Researcher: The target is a prefoldin beta-like protein from Pezizomycotina, with this sequence: MASQAQLKKQQELQTTYQNYKNTLQTIASKIGDIEQEAEEHKLVLETLQPLSGDRKCFRMINGVLTERTVKEVVPILQTNSDGLKKALEELVKQYKLKQDEMEKWKKKNNVQVVQQPGQ

The starting design is a 67-residue minibinder: GPARRSSDRVEIILVLGPDGDPARAQVVQPLGSRRATRRAIRRALPQARDYPAVRRALRALLRELNQ

Computed backbone of the complex, before any changes:
Amino acid sequence: MASQAQLKKQQELQTTYQNYKNTLQTIASKIGDIEQEAEEHKLVLETLQPLSGDRKCFRMINGVLTERTVKEVVPILQTNSDGLKKALEELVKQYKLKQDEMEKWKKKNNVQVVQQPGQ
Amino acid sequence: GPARRSSDRVEIILVLGPDGDPARAQVVQPLGSRRATRRAIRRALPQARDYPAVRRALRALLRELNQ
């Protein structure tokens, strides 16, 4: 009777831990994706920076092609880059908060988790 | 991963020839997912009918993404 109730509790704790782990892994993946996209924006801006502002280019957005100049595109890309930096800051904050939440949950519930290598 | 929201755009910048070559276009780092970029390029190709260099650059990128 008590053993069966403890097994049910252990299963609930294992599920909750897996949810924490999955959430942290998802946030970490998003952080990596945002870091890559931000670096790509930086490289594009560095490529455009030495060019004349009057240099002709085309901007394709979701399949719509428009004629532009470098001086028209640079501010748009800078705004997008700034947005990526803000998203990155928010994701880093969310990761730290979720990690702290998991550690508090582990302490409150006397959870001892053994990590398996090779994941 | 979750699909990008409608505010997350596929964006490609194509810069025409840097030194007076009017027939050249260079793709400056595509911005967006691989699948969405392929779809966007296919939509854009008819619009580049009057710009052969832009069509060639977009077709080259599309072939690269299909590898």
């Amino acid at each position: 009777m008590a053993s069966q109730a403890q097994l049910k509790k252990q299963q609930e704790l294992q599920t909750t831990y897996q949810n924490y782990k999955n959430t942290l892994q998802t946030i970490a993946s998003k952080i990596g994706d945002i870091e890559q996209e931000a670096e790509e924006h930086k490289l594009v801006l560095e490529t455009l920076q030495p060019l004349s502002g009057d240099r002709k280019c085309f901007r394709m957005i979701n399949g719509v092609l428009t004629e532009r100049t470098v001086k028209e595109v640079v501010p748009i890309l800078q705004t997008n880059s700034d947005g990526l930096k803000k998203a990155l800051e928010e994701l880093v904050k969310q990761y730290k908060l979720k990690q702290d939440e998991m550690e508090k949950w582990k302490k409150k519930n006397n959870v001892q988790v053994v990590q398996q290598p090779g994941q | 991963g979750p699909a990008r929201r409608s505010s997350d755009r596929v964006e490609i910048i194509l810069v025409l020839g840097p030194d007076g070559d009017p027939a050249r276009a260079q793709v400056v780092q595509p911005l967006g997912s691989r699948r969405a970029t392929r779809r966007a390029i296919r939509r854009a190709l008819p619009q580049a009918r009057d710009y052969p260099a832009v069509r060639r650059a977009l077709r080259a990128l599309l072939r690269e993404l299909n590898q």

Modeller: Every structure and binding outcome here is a prediction from modelled complexes, and none is a measurement.

Researcher: Can you tell me whether L14Q, in the binder's first strand, improves its predicted affinity for the target?

Modeller: No, predicted affinity drops. L14 makes a backbone hydrogen bond with the target's F58 and rests against that residue. With glutamine, the binder cannot be placed reliably, so its new contacts are unknown. A polar amide is probably a poor partner for the aromatic ring. The starting design remains our baseline.

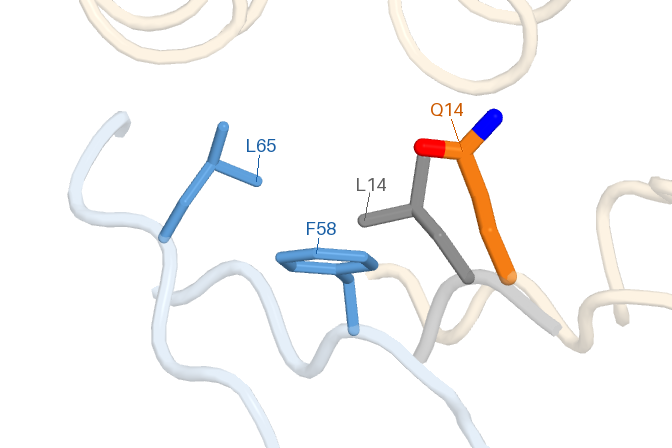
Binder edit L14Q beside target F58 and L65, with the old side chain gray, the new one orange and target residues blue. Dashes in these pictures mark polar contacts in a single prediction; the description keeps to bonds found in a majority of the models.

Researcher: Tell me plainly whether I12H, on the same strand, helps or harms binding.

Modeller: It harms predicted binding and is not kept. Both isoleucine and histidine pair with the backbone of the target's M60 and lie against it, so the contacts alone don't explain the loss. My inference is that methionine's nonpolar side chain suits an aliphatic neighbour better than a polar ring.

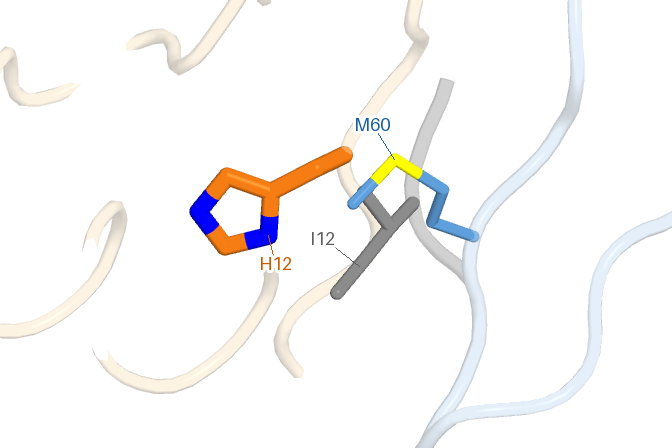
Binder edit I12H beside target M60.

Researcher: Is binding preserved, improved or reduced following E11M?

Modeller: Preserved, in the prediction. E11, in the first strand, touches the target's R59 and I61 and forms a salt bridge with that arginine. Methionine gives up the bridge, still touches both residues and reaches target L77. The binder's R9 also no longer sits near the like charge of target R59. These changes may offset each other, or the bridge may matter little. The baseline keeps E11.

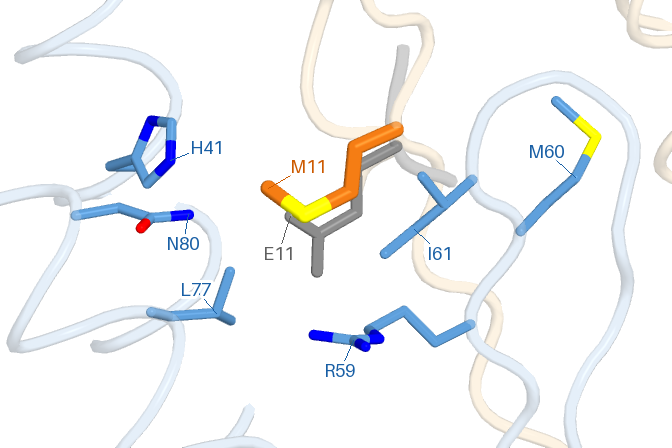
Binder edit E11M with target H41, R59, M60, I61, L77 and N80.

Researcher: Is the A44L variant, edited in the binder's first helix, predicted to bind more strongly?

Modeller: No, it appears to bind far more weakly. A44 fits against the target's M60 and G63, whereas the leucine variant has no dependable bound arrangement. Alanine facing glycine allows a very close approach, and leucine probably cannot fit that space. A44 stays.

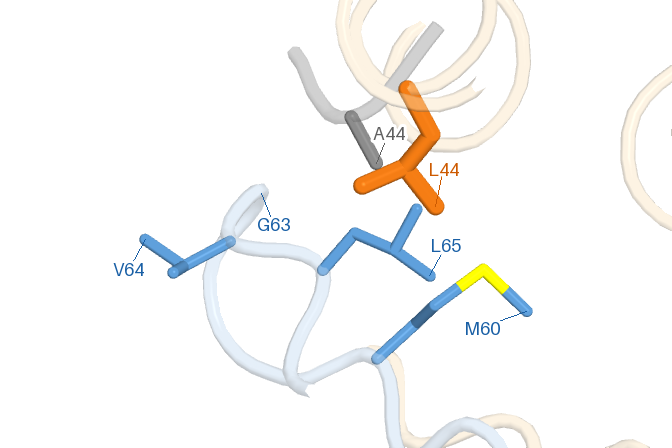
Binder edit A44L with target M60, G63, V64 and L65.

Researcher: Does V10Y improve the binder's affinity?

Modeller: No, computed affinity drops, so valine stays. V10 lies in the loop before the first strand, where its backbone hydrogen-bonds to the target's N62. With tyrosine, the binder's position becomes uncertain. The large ring may disturb the close meeting of the two loops.

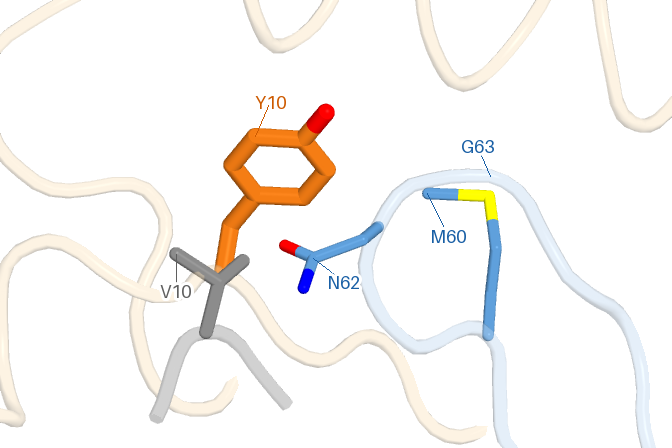
Binder edit V10Y near target M60, N62 and G63.

Researcher: Does Q29A, in the binder's second strand, help or harm?

Modeller: Neither, really, as modelled. Glutamine only grazes the target's E40, and so does alanine. The binder's V28 gains a contact with target H41, with no evident benefit. The glutamine side chain seems to contribute little, and the baseline is unchanged.

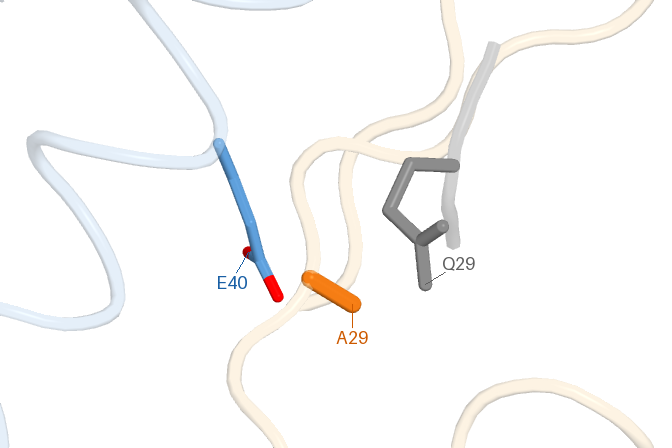
Binder edit Q29A near target E40, with the old binder laid onto the new pose.

Researcher: Following E11I, is binding preserved, improved or reduced?

Modeller: Predicted binding is preserved. Isoleucine loses glutamate's salt bridge to target R59 and its packing against target R59 and I61, and merely brushes the target's M60 and N80. Taken with E11M, this suggests that the bridge is dispensable, perhaps because pairing charges costs them favorable contact with water. With nothing gained, E11 stays.

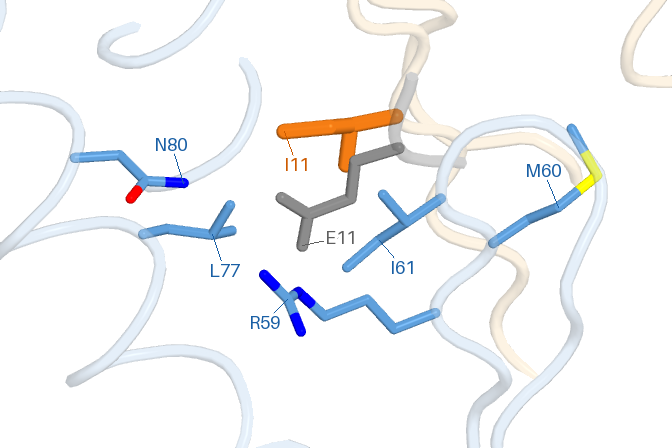
Binder edit E11I with target R59, M60, I61, L77 and N80.

Researcher: Is A48L, in the first helix, predicted to make the binder hold more strongly?

Modeller: No, it appears comparable. Alanine hardly reaches the target's L65, while leucine settles against it. However, the binder's Q47 loses its hydrogen bond to the backbone of that same residue, so the gain and loss may cancel. The edit is not carried forward.

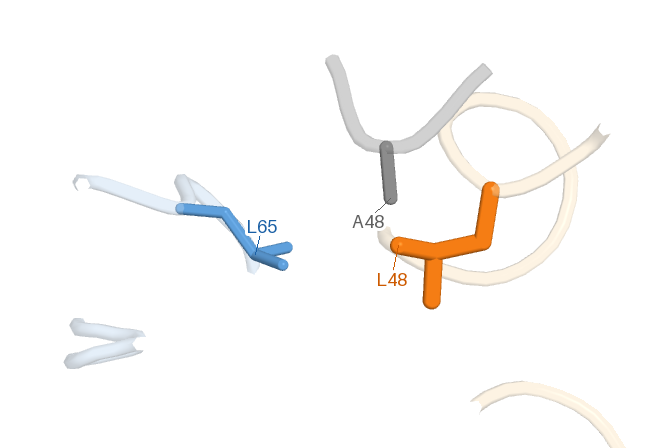
Binder edit A48L beside target L65.

Researcher: Can you tell me whether L14I improves affinity?

Modeller: Yes, predicted affinity improves, and L14I joins the baseline. Isoleucine keeps leucine's backbone hydrogen bond and packing with target F58, while the binder's V15 loses contact with target C57. Those contacts don't explain the gain. One possibility is that isoleucine, branched at its beta carbon, favors the strand shape needed to pair with the target.

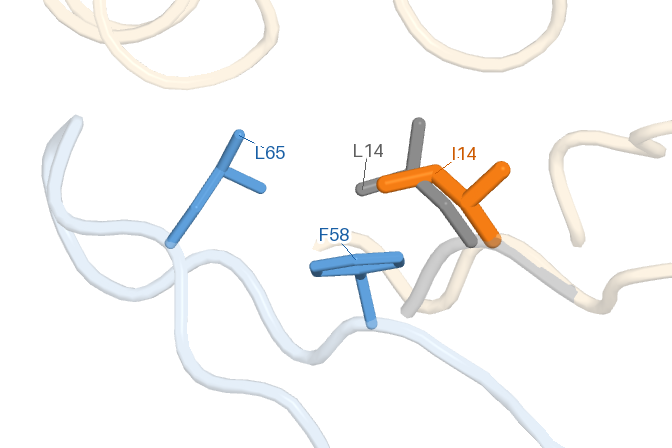
Binder edit L14I beside target F58 and L65.

Researcher: Tell me whether I13V, next door in the strand, helps or harms binding.

Modeller: It harms modelled binding. I13 lies against the target's C57, R59 and V73, and valine retains only C57. Valine is also beta-branched but is one carbon smaller, so the likely cause is lost reach across this patch. I13 stays.

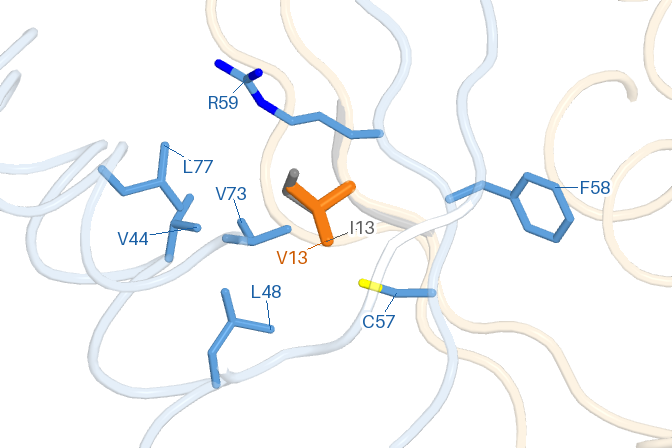
Binder edit I13V with target V44, L48, C57, F58, R59, V73 and L77.

Researcher: Is binding preserved, improved or reduced with I13D?

Modeller: Greatly reduced, in the prediction. Where isoleucine covers target C57, R59 and V73, aspartate yields no trustworthy placement of the binder. Despite the nearby arginine, this site seems to need nonpolar bulk, and burying a short, charged side chain would be costly. The baseline keeps I13.

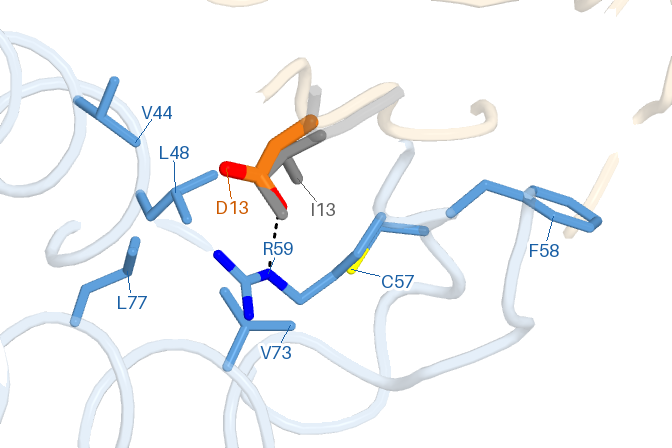
Binder edit I13D with target V44, L48, C57, F58, R59, V73 and L77.

Researcher: Is the V28L variant predicted to bind more strongly?

Modeller: Yes, it appears to bind more strongly. From the binder's second strand, V28 meets V44 and T47 on a target helix. Leucine keeps both and extends to target L48, plausibly covering more of the helix's nonpolar face. After this step, the baseline carries L14I and V28L.

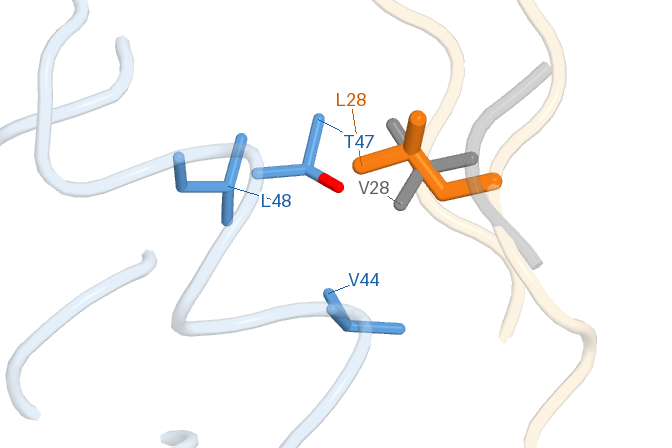
Binder edit V28L with target V44, T47 and L48.

Researcher: Does A40M, in the first helix, improve affinity?

Modeller: No, expected affinity drops sharply. Alanine sits against the target's M60 and N62, while methionine meets N62 and G63. The binder's first strand changes its contacts too: I13 loses target C57, I14 its packing with target F58, and V15 target R55. Although V10 gains target M60 and V15 gains target L48 and C57, the larger side chain seems to push the interface out of its preferred fit. A40 stays.

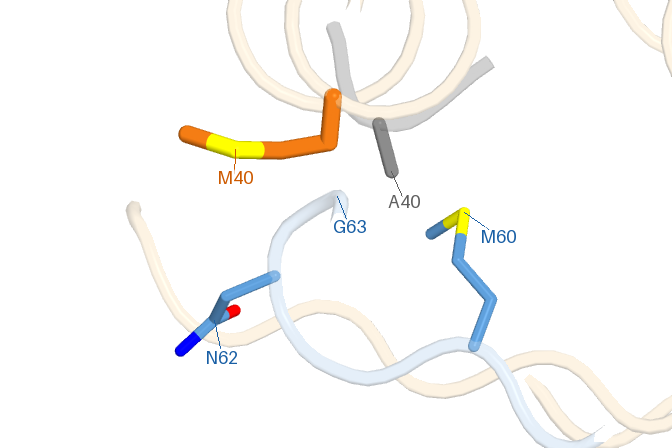
Binder edit A40M with target M60, N62 and G63.

Researcher: Plainly, does Q29D help or harm?

Modeller: Neither, according to the prediction. In this baseline Q29 touches the target's E40, whereas aspartate lies against target E37, bringing like charges together. Elsewhere, binder V10 gains target M60, and binder I13 trades target C57 for V44 and L77. Binder E11 and V15 lose their packing with target R59 and L51, respectively. The changes may balance out and, as with Q29A, the position seems tolerant. The edit is not kept.

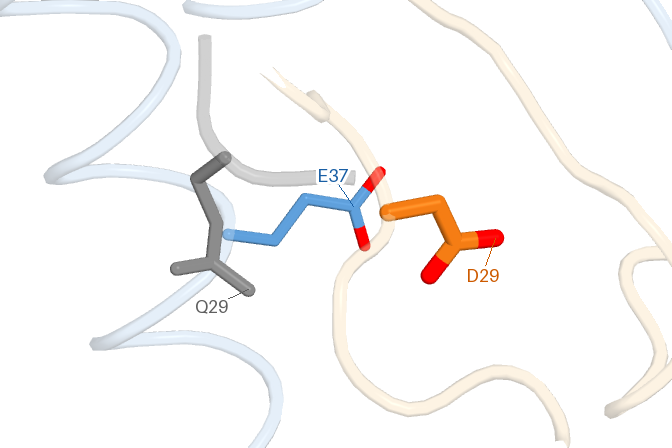
Binder edit Q29D near target E37, with the old binder laid onto the new pose.

Researcher: Is binding preserved, improved or reduced following P30L, also in the second strand?

Modeller: Improved, as computed. Proline only skims the target's E40, while leucine nestles against H41, V44 and L77 on the target's helices. Binder L31 also gains target E37, though packing is lost between binder E11, V15 and Q29 and target R59, L51 and E40, respectively. The added nonpolar contact probably outweighs those losses, and removing proline may also relax the strand. P30L joins the baseline.

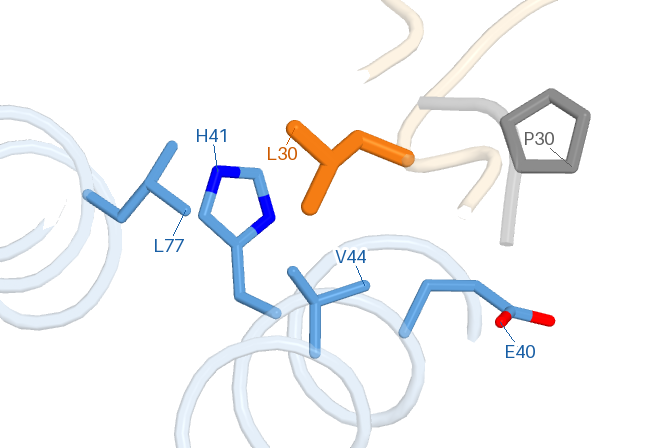
Binder edit P30L with target E40, H41, V44 and L77.

Researcher: Is the E11K variant predicted to bind more strongly?

Modeller: No, it appears to bind more weakly. Lysine keeps the contact with target I61 but loses the salt bridge to target R59. Methionine and isoleucine lose that bridge without a clear cost, albeit on an earlier baseline, so the likelier problem is a positive charge near the arginine. E11 stays.

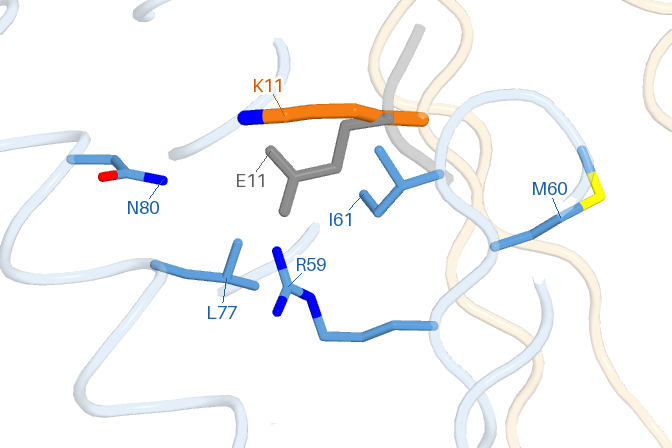
Binder edit E11K with target R59, M60, I61, L77 and N80.

Researcher: Which design ranks best overall?

Modeller: The one combining L14I, V28L and P30L. It is predicted to bind far better than the starting design, and its interface is modelled with confidence. Its sequence is: GPARRSSDRVEIIIVLGPDGDPARAQVLQLLGSRRATRRAIRRALPQARDYPAVRRALRALLRELNQ

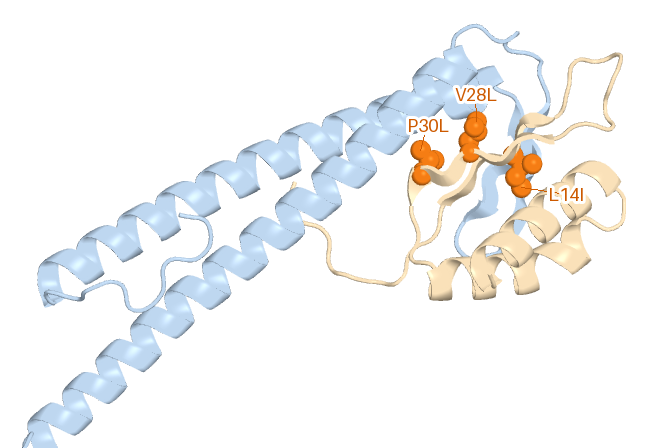
The whole final complex, with the target pale blue, the binder pale orange and side chains that differ from the start as orange spheres.

Researcher: What does this target want from a binder?

Modeller: The predictions favor a strand that pairs with the target's backbone, with binder positions 10, 12, 14 and 16 bonding to target N62, M60, F58 and K56. In its middle, isoleucine does best among the residues tried: at 12 against target M60, at 13 across target C57, R59 and V73, and at 14 against target F58. On the second strand, they favor leucines at 28 and 30, long enough to reach the target's helical surface around V44, L48 and L77.

They also favor keeping small alanines at binder positions 40 and 44, where the first helix approaches the target's M60, N62 and G63. Binder Q47 against target L65, and binder Y51 and V54 against target F58, extend the modelled interface, though no step tests them. Position 29 tolerates alanine or aspartate, 48 tolerates leucine, and 11 can be acidic or nonpolar.

The binder changes to avoid, on these predictions, are bulk at 40 or 44, a large ring at 10, a positive charge at 11, a shorter side chain at 13, and polar or charged residues at 12 through 14.